Designing a minibinder for a Bacteriovoracales GAF domain

This site poses a problem of mixed chemistry. It consists mostly of loops, where acidic and basic side chains lie among hydrophobic ones and exposed backbone groups. A binder has to cover greasy surface without leaving nearby polar groups short of partners. The target is a GAF domain-containing protein from Bacteriovoracales, and the starting design is a 68-residue minibinder that faces it with two helices.

Target sequence: MNDLRNWLLECQKIAPELVDWIGIYFKASYLNDEDSTDLVLGPFIGEETEHTRIPIDRGMCGLALREEKIVNVADVRQEAEHIACSLTTRSELVIPLADESGALIAELDIDSNTLDAFSPEIEKKFIEFSKTFKHKK

Starting binder sequence: MTLEEQYAEARAEYHGFESELYALSDEIKKIKDKKEKEKLKEKFAEVWDRGSIVGFEKESLRRQIRAQ

In silico complex, binder last:
Amino acid sequence: MNDLRNWLLECQKIAPELVDWIGIYFKASYLNDEDSTDLVLGPFIGEETEHTRIPIDRGMCGLALREEKIVNVADVRQEAEHIACSLTTRSELVIPLADESGALIAELDIDSNTLDAFSPEIEKKFIEFSKTFKHKK
Amino acid sequence: MTLEEQYAEARAEYHGFESELYALSDEIKKIKDKKEKEKLKEKFAEVWDRGSIVGFEKESLRRQIRAQ
Repeated sequence: MNDLRNWLLECQKIAPELVDWIGIYFKASYLNDEDSTDLVLGPFIGEETEHTRIPIDRGMCGLALREEKIVNVADVRQEAEHIACSLTTRSELVIPLADESGALIAELDIDSNTLDAFSPEIEKKFIEFSKTFKHKK
Repeated sequence: MTLEEQYAEARAEYHGFESELYALSDEIKKIKDKKEKEKLKEKFAEVWDRGSIVGFEKESLRRQIRAQ
């Protein structure tokens, strides 16, 4: 999706030196009208990933949607129970994304090779930008 | 060895580390004894660090291949 990829490029500009990978995972039930709880990779900027479909019970992406909250991980190596990222990643910020009705349909996943990259100040900027998210099937 | 062959080897090694980490993660979720759980978490971090080295190598090789 070119519009969402441009949105990601603008989002990356908030802290370009800290963002090593940024992408959107959609709920499969939203994107494909399927009876699935998986998350499906949409547009992204960064290296190719093999995590193109993530079960809801795995990783920080699954955690964020299950708990309907922002997940900010200072050190991914300390999250042994929730793997679903590249082994080059050191920290991760996951922000749930809603449609115009407020229903959670996706999440913004931001990876950094820098430890503890997403300070409260930087996190706040990403959260504010995420409120401009729009998507229609 | 060609760049493509080096990349294939790095990719295979990377997947080996990923598989080991998923297995450790599943085991860690099941462990009740705090001391045993922490020992496995230390191993997880060690395996992660070795996998990370191969991950950076794998990405470097991919970029070199694309630059050809």

All structures and binding effects described here are predicted by computation, and none is measured in a laboratory. Every change is made in the binder, and each variant is compared with the parent sequence, meaning the best design up to that point.

1. What does L21F+S52G do, given that L21 rests against target L87 and S52 hydrogen-bonds to that residue's backbone? The variant is a far poorer predicted binder and is dropped. It cannot be placed reliably on the target, so its contacts are unknown. The ring may crowd L87, while glycine removes a hydroxyl and can loosen a helix, but the two effects cannot be separated.

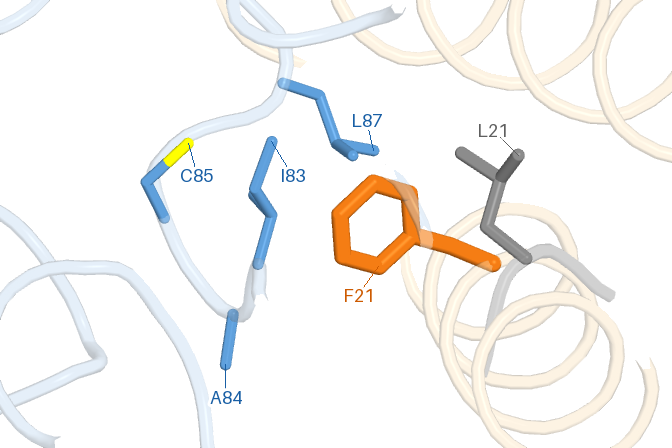
L21F near target I83, A84, C85 and L87, with the old side chain gray, the new one orange and target residues blue. Here and below, any dashes link polar atoms that lie close in one sampled model; the text counts only contacts that most of the models share.

2. W48 lies against target V76, R77, C85 and L87 and hydrogen-bonds to the L87 backbone, so how does W48F fare? The modelled interaction gets stronger, and the change is carried forward. F48 touches the same residues without the hydrogen bond, and binder L21 now reaches target I83. The smaller ring probably fits this largely hydrophobic patch more comfortably.

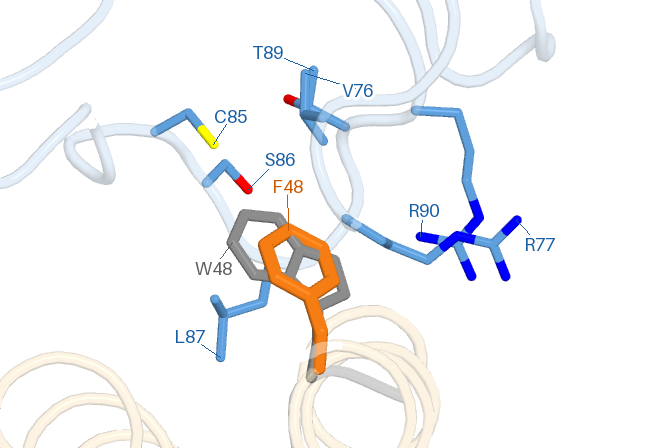
W48F among target V76, R77, C85, L87 and their neighbours.

3. Does R63I matter when R63 only grazes target E47? It is expected to hurt and is not kept. I63 finds no lasting partner, and binder E59 loses a hydrogen bond to target T88. A positive charge may be useful near this acidic loop even without close contact.

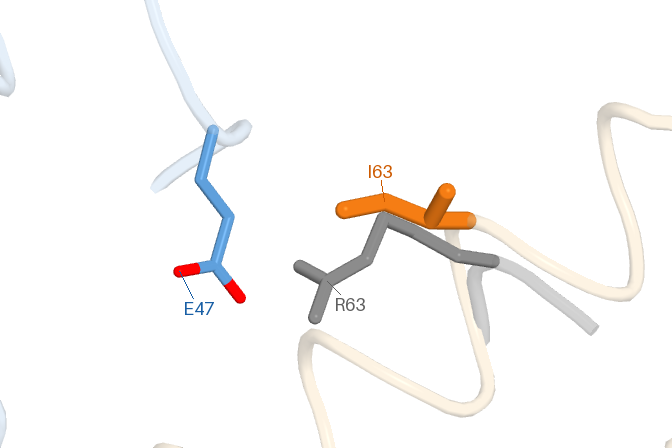
R63I beside target E47.

4. D49 forms salt bridges with target R77 and R90, and R66 forms one with target E47. What follows from D49Q+R66A? The calculation strongly disfavors the pair, and the parent sequence stays. Q49 retains only a hydrogen bond to R77, and A66 makes no persistent contact. Lost charge pairing is the likely cause, though neither change is tested alone.

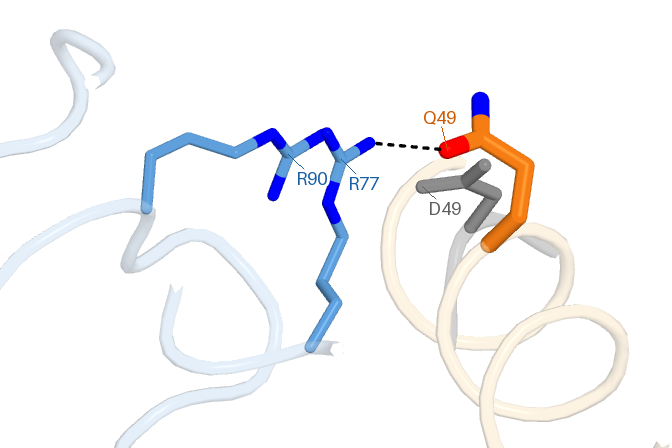
D49Q with target R77 and R90.

5. A45 has only marginal contact with target R77 and Q78, so what is the effect of A45V? It is predicted to boost binding and joins the parent sequence. V45 settles against R77. Arginine has a hydrocarbon stem beneath its charged tip, and valine plausibly covers surface there that alanine is too short to reach.

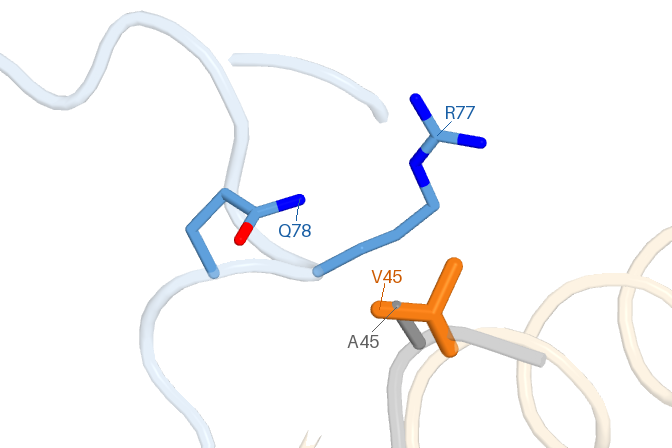
A45V next to target R77 and Q78.

6. How does L21I compare, with L21 now touching target I83 and L87? This variant is a poorer predicted binder and is set aside. I21 touches both residues too, and binder Y22 adds contacts with target H51 and A84, so the contacts do not explain the decline. Isoleucine's branch next to the backbone may suit the space or the helix less well.

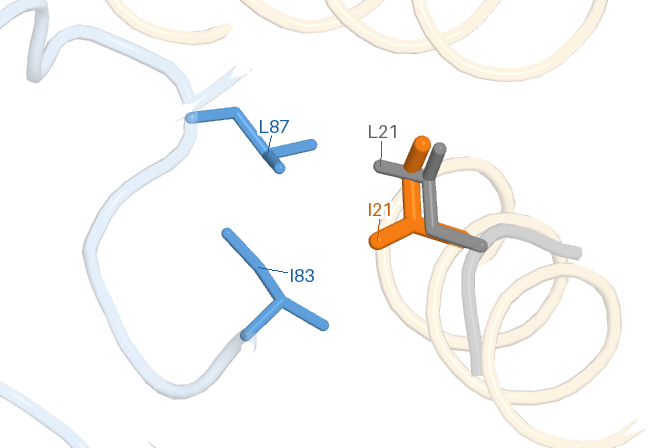
L21I with target I83 and L87.

7. Y22 leans on target R58 and I83. What happens when Y22F removes its hydroxyl? Predicted binding is essentially unchanged, and tyrosine stays. F22 keeps both contacts, which suggests that the hydroxyl contributes little.

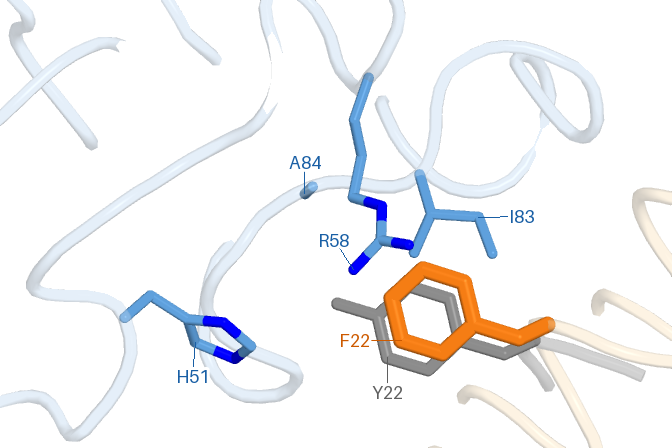
Y22F near target H51, R58, I83 and A84.

8. What comes of F48K, which replaces the ring lying against target V76, R77, C85 and L87? The modelled interaction gets much weaker, and the change is discarded. No dependable bound arrangement emerges. Lysine probably fails to cover the hydrophobic patch, and it would bring a positive charge close to target R77 and R90.

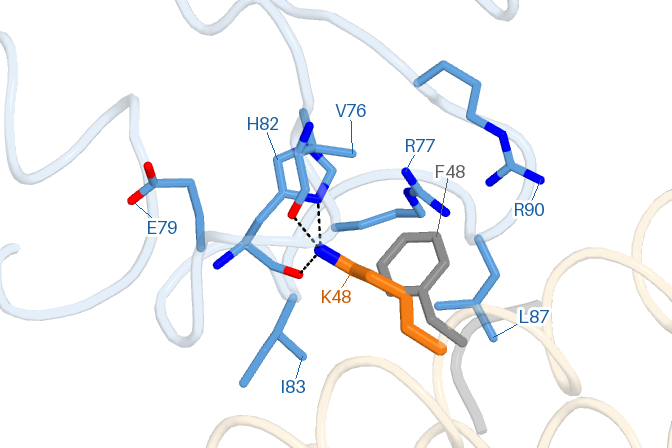
F48K with nearby target residues including V76, R77, I83, L87 and R90.

9. K29 lies alongside target E81, so how does K29H perform? It is predicted to diminish binding, and lysine is retained. H29 does hydrogen-bond to E81, but histidine is shorter and mostly neutral. A flexible, positively charged side chain seems the better match for this glutamate.

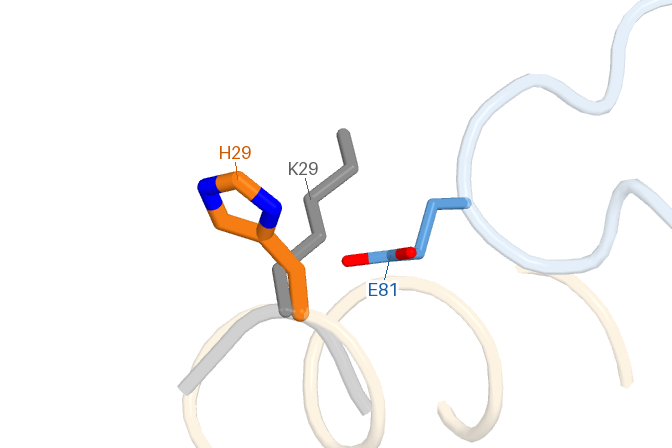
K29H beside target E81.

10. S52 hydrogen-bonds to target R90 and the L87 backbone, while R63 brushes target E47. Where does S52D+R63K lead? It is expected to hurt greatly and is not adopted. D52 gains a salt bridge with R90 but loses the backbone bond, and K63 has no stable contact. Aspartate normally cannot donate a hydrogen bond as serine does, which may explain the loss, although R63K could share the responsibility.

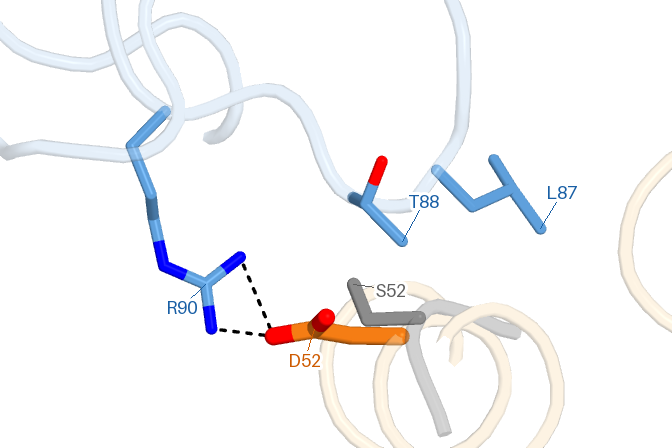
S52D with target L87, T88 and R90.

11. S25 hydrogen-bonds to the backbone of target A80. What does the longer side chain of S25Q bring? The calculation disfavors it, so serine remains. Q25 bonds to the backbones of A80 and I83 and touches E81. However, binder L21 and Y22 lose contact with I83, and binder H15 loses its hydrogen bond to target E50. Glutamine appears to gain its contacts by unsettling the rest of the first helix.

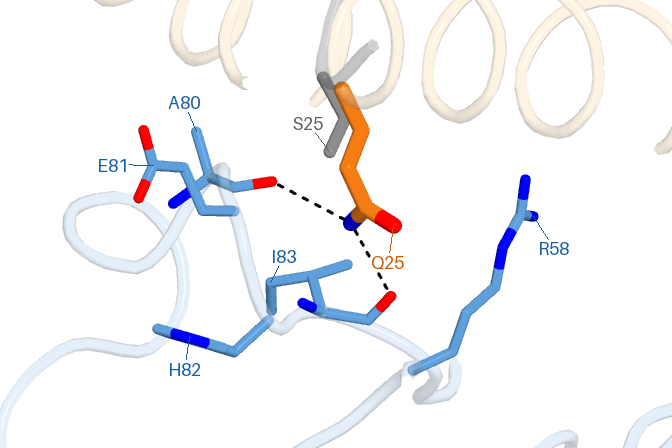
S25Q near target R58, A80, E81, H82 and I83.

12. With F48 seated against target V76, R77, C85 and L87, what does F48Y change? The modelled interaction is about as strong as before, and phenylalanine stays. Y48 gives up the C85 contact and hydrogen-bonds to the backbones of target S86 and T89. Those bonds may only repay the cost of taking the hydroxyl out of water.

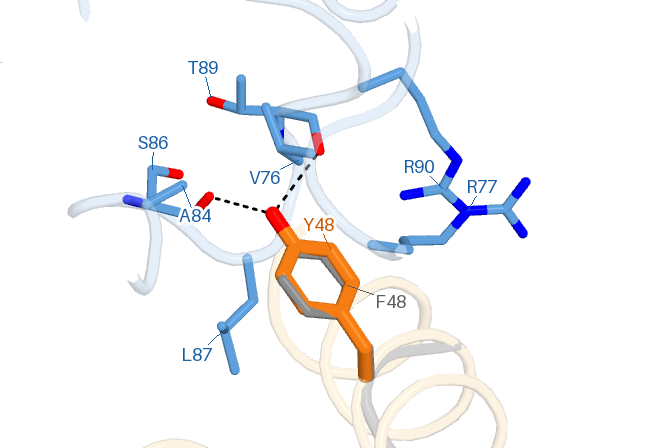
F48Y among target V76, R77, S86, L87, T89 and their neighbours.

13. F56 covers target T88 and N113, both polar residues. How does F56E fare against them? It is a poorer predicted binder and goes no further. E56 hardly reaches T88, and binder R62 loses its salt bridge with target E48. The ring probably provides useful surface contact, whereas glutamate adds negative charge to an already acidic region.

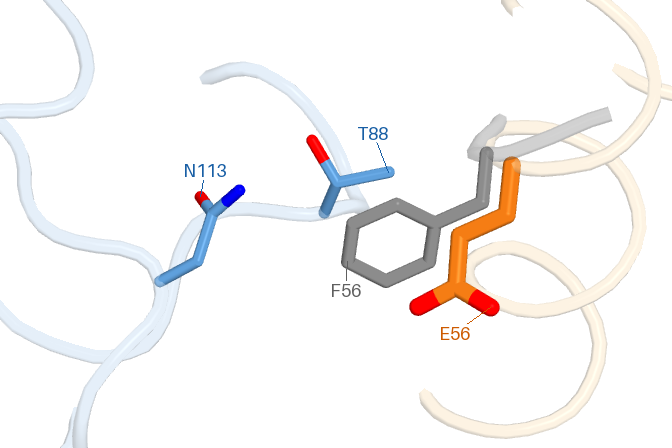
F56E with target T88 and N113.

14. E59 touches target E47 and hydrogen-bonds to target T88, while R66 has only slight contact with E47 in the current parent sequence. What is the result of E59D+R66K? The pair is favored by the calculation, and both changes are carried forward. D59 stays close to the like-charged E47 and loses the T88 bond. K66 forms a salt bridge with target E48, binder R63 moves against E47, and binder E18 hydrogen-bonds to target H51. The basic residues may now meet the acidic loop better, but this variant alone cannot divide the credit.

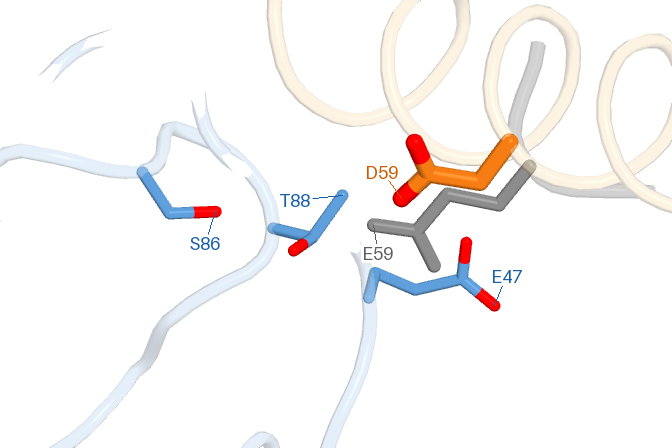
E59D near target E47, S86 and T88.

15. What happens when Y22I replaces the ring that contacts target R58 and I83? Predicted binding holds roughly steady, and the parent sequence is unchanged. I22 keeps the I83 contact but not the one with R58, and binder F48 picks up target A84. Together with Y22F, this suggests that a hydrophobic contact with I83 is enough here.

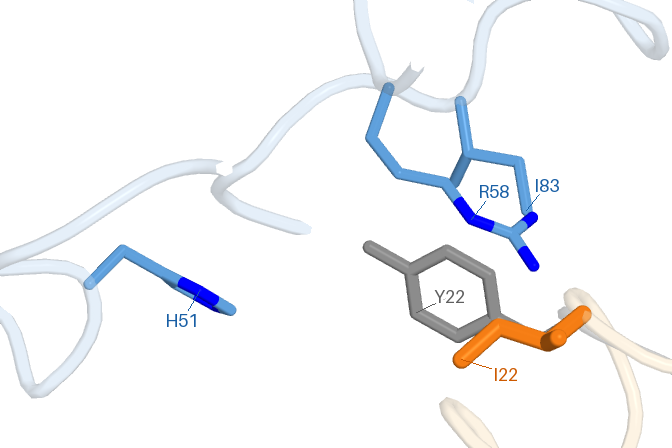
Y22I near target H51, R58 and I83.

16. D59 sits against target E47, close to its negative charge. What does D59E do with K66 left in place? It is predicted to diminish binding, so aspartate stays. E59 has the same uneasy contact with E47, while the binder's R63 loses its close contact with E47 and its E18 loses the bond to target H51. This variant isolates position 59, where the shorter acid is favored, perhaps because it leaves R63 room to approach the loop.

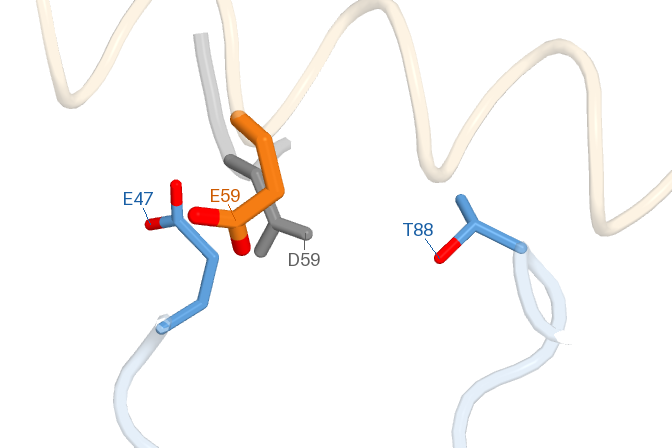
D59E with target E47 and T88.

The best design overall is variant 14, which carries A45V+W48F+E59D+R66K. It is a far better predicted binder than the starting design, and its interface is modelled with confidence.

Final binder sequence: MTLEEQYAEARAEYHGFESELYALSDEIKKIKDKKEKEKLKEKFVEVFDRGSIVGFEKDSLRRQIKAQ

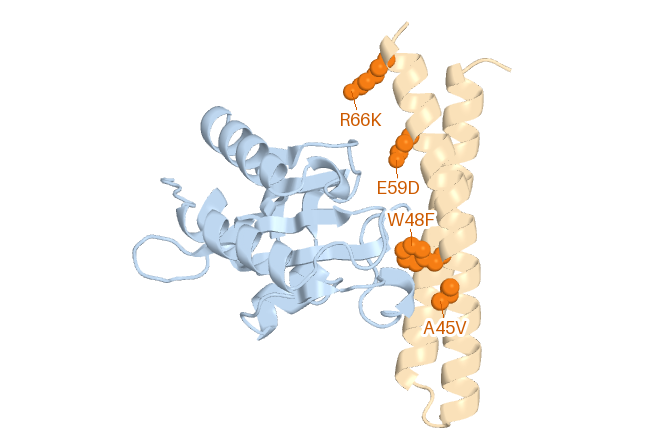
The final complex, with the target pale blue, the binder pale orange and the side chains that differ from the start shown as orange spheres.

The predictions favor a hydrophobic center over target V76, R77, I83 and L87. Binder position 48 does best with phenylalanine or tyrosine, less well with tryptophan and far worse with lysine. Valine is preferred to alanine at 45, and leucine to isoleucine at 21. Position 22 accepts tyrosine, phenylalanine or isoleucine, and phenylalanine beats glutamate at 56. Binder Y14 and F44 also contact this center but are never varied.

Small polar residues appear to suit the target's exposed backbone. Serine is favored over glutamine at binder position 25, and S52 is worth keeping, though it is only ever changed alongside another residue.

Around the center, the predictions favor complementary charge: binder K29 by target E81, R63 by target E47 and, on evidence from paired changes, D49 by target R77 and R90 and K66 by target E48. At binder position 59, aspartate is preferred to glutamate. The calculations argue against putting charge in place of the rings at 48 and 56, removing charged partners from the edges, or adding a polar contact at the expense of the surrounding fit.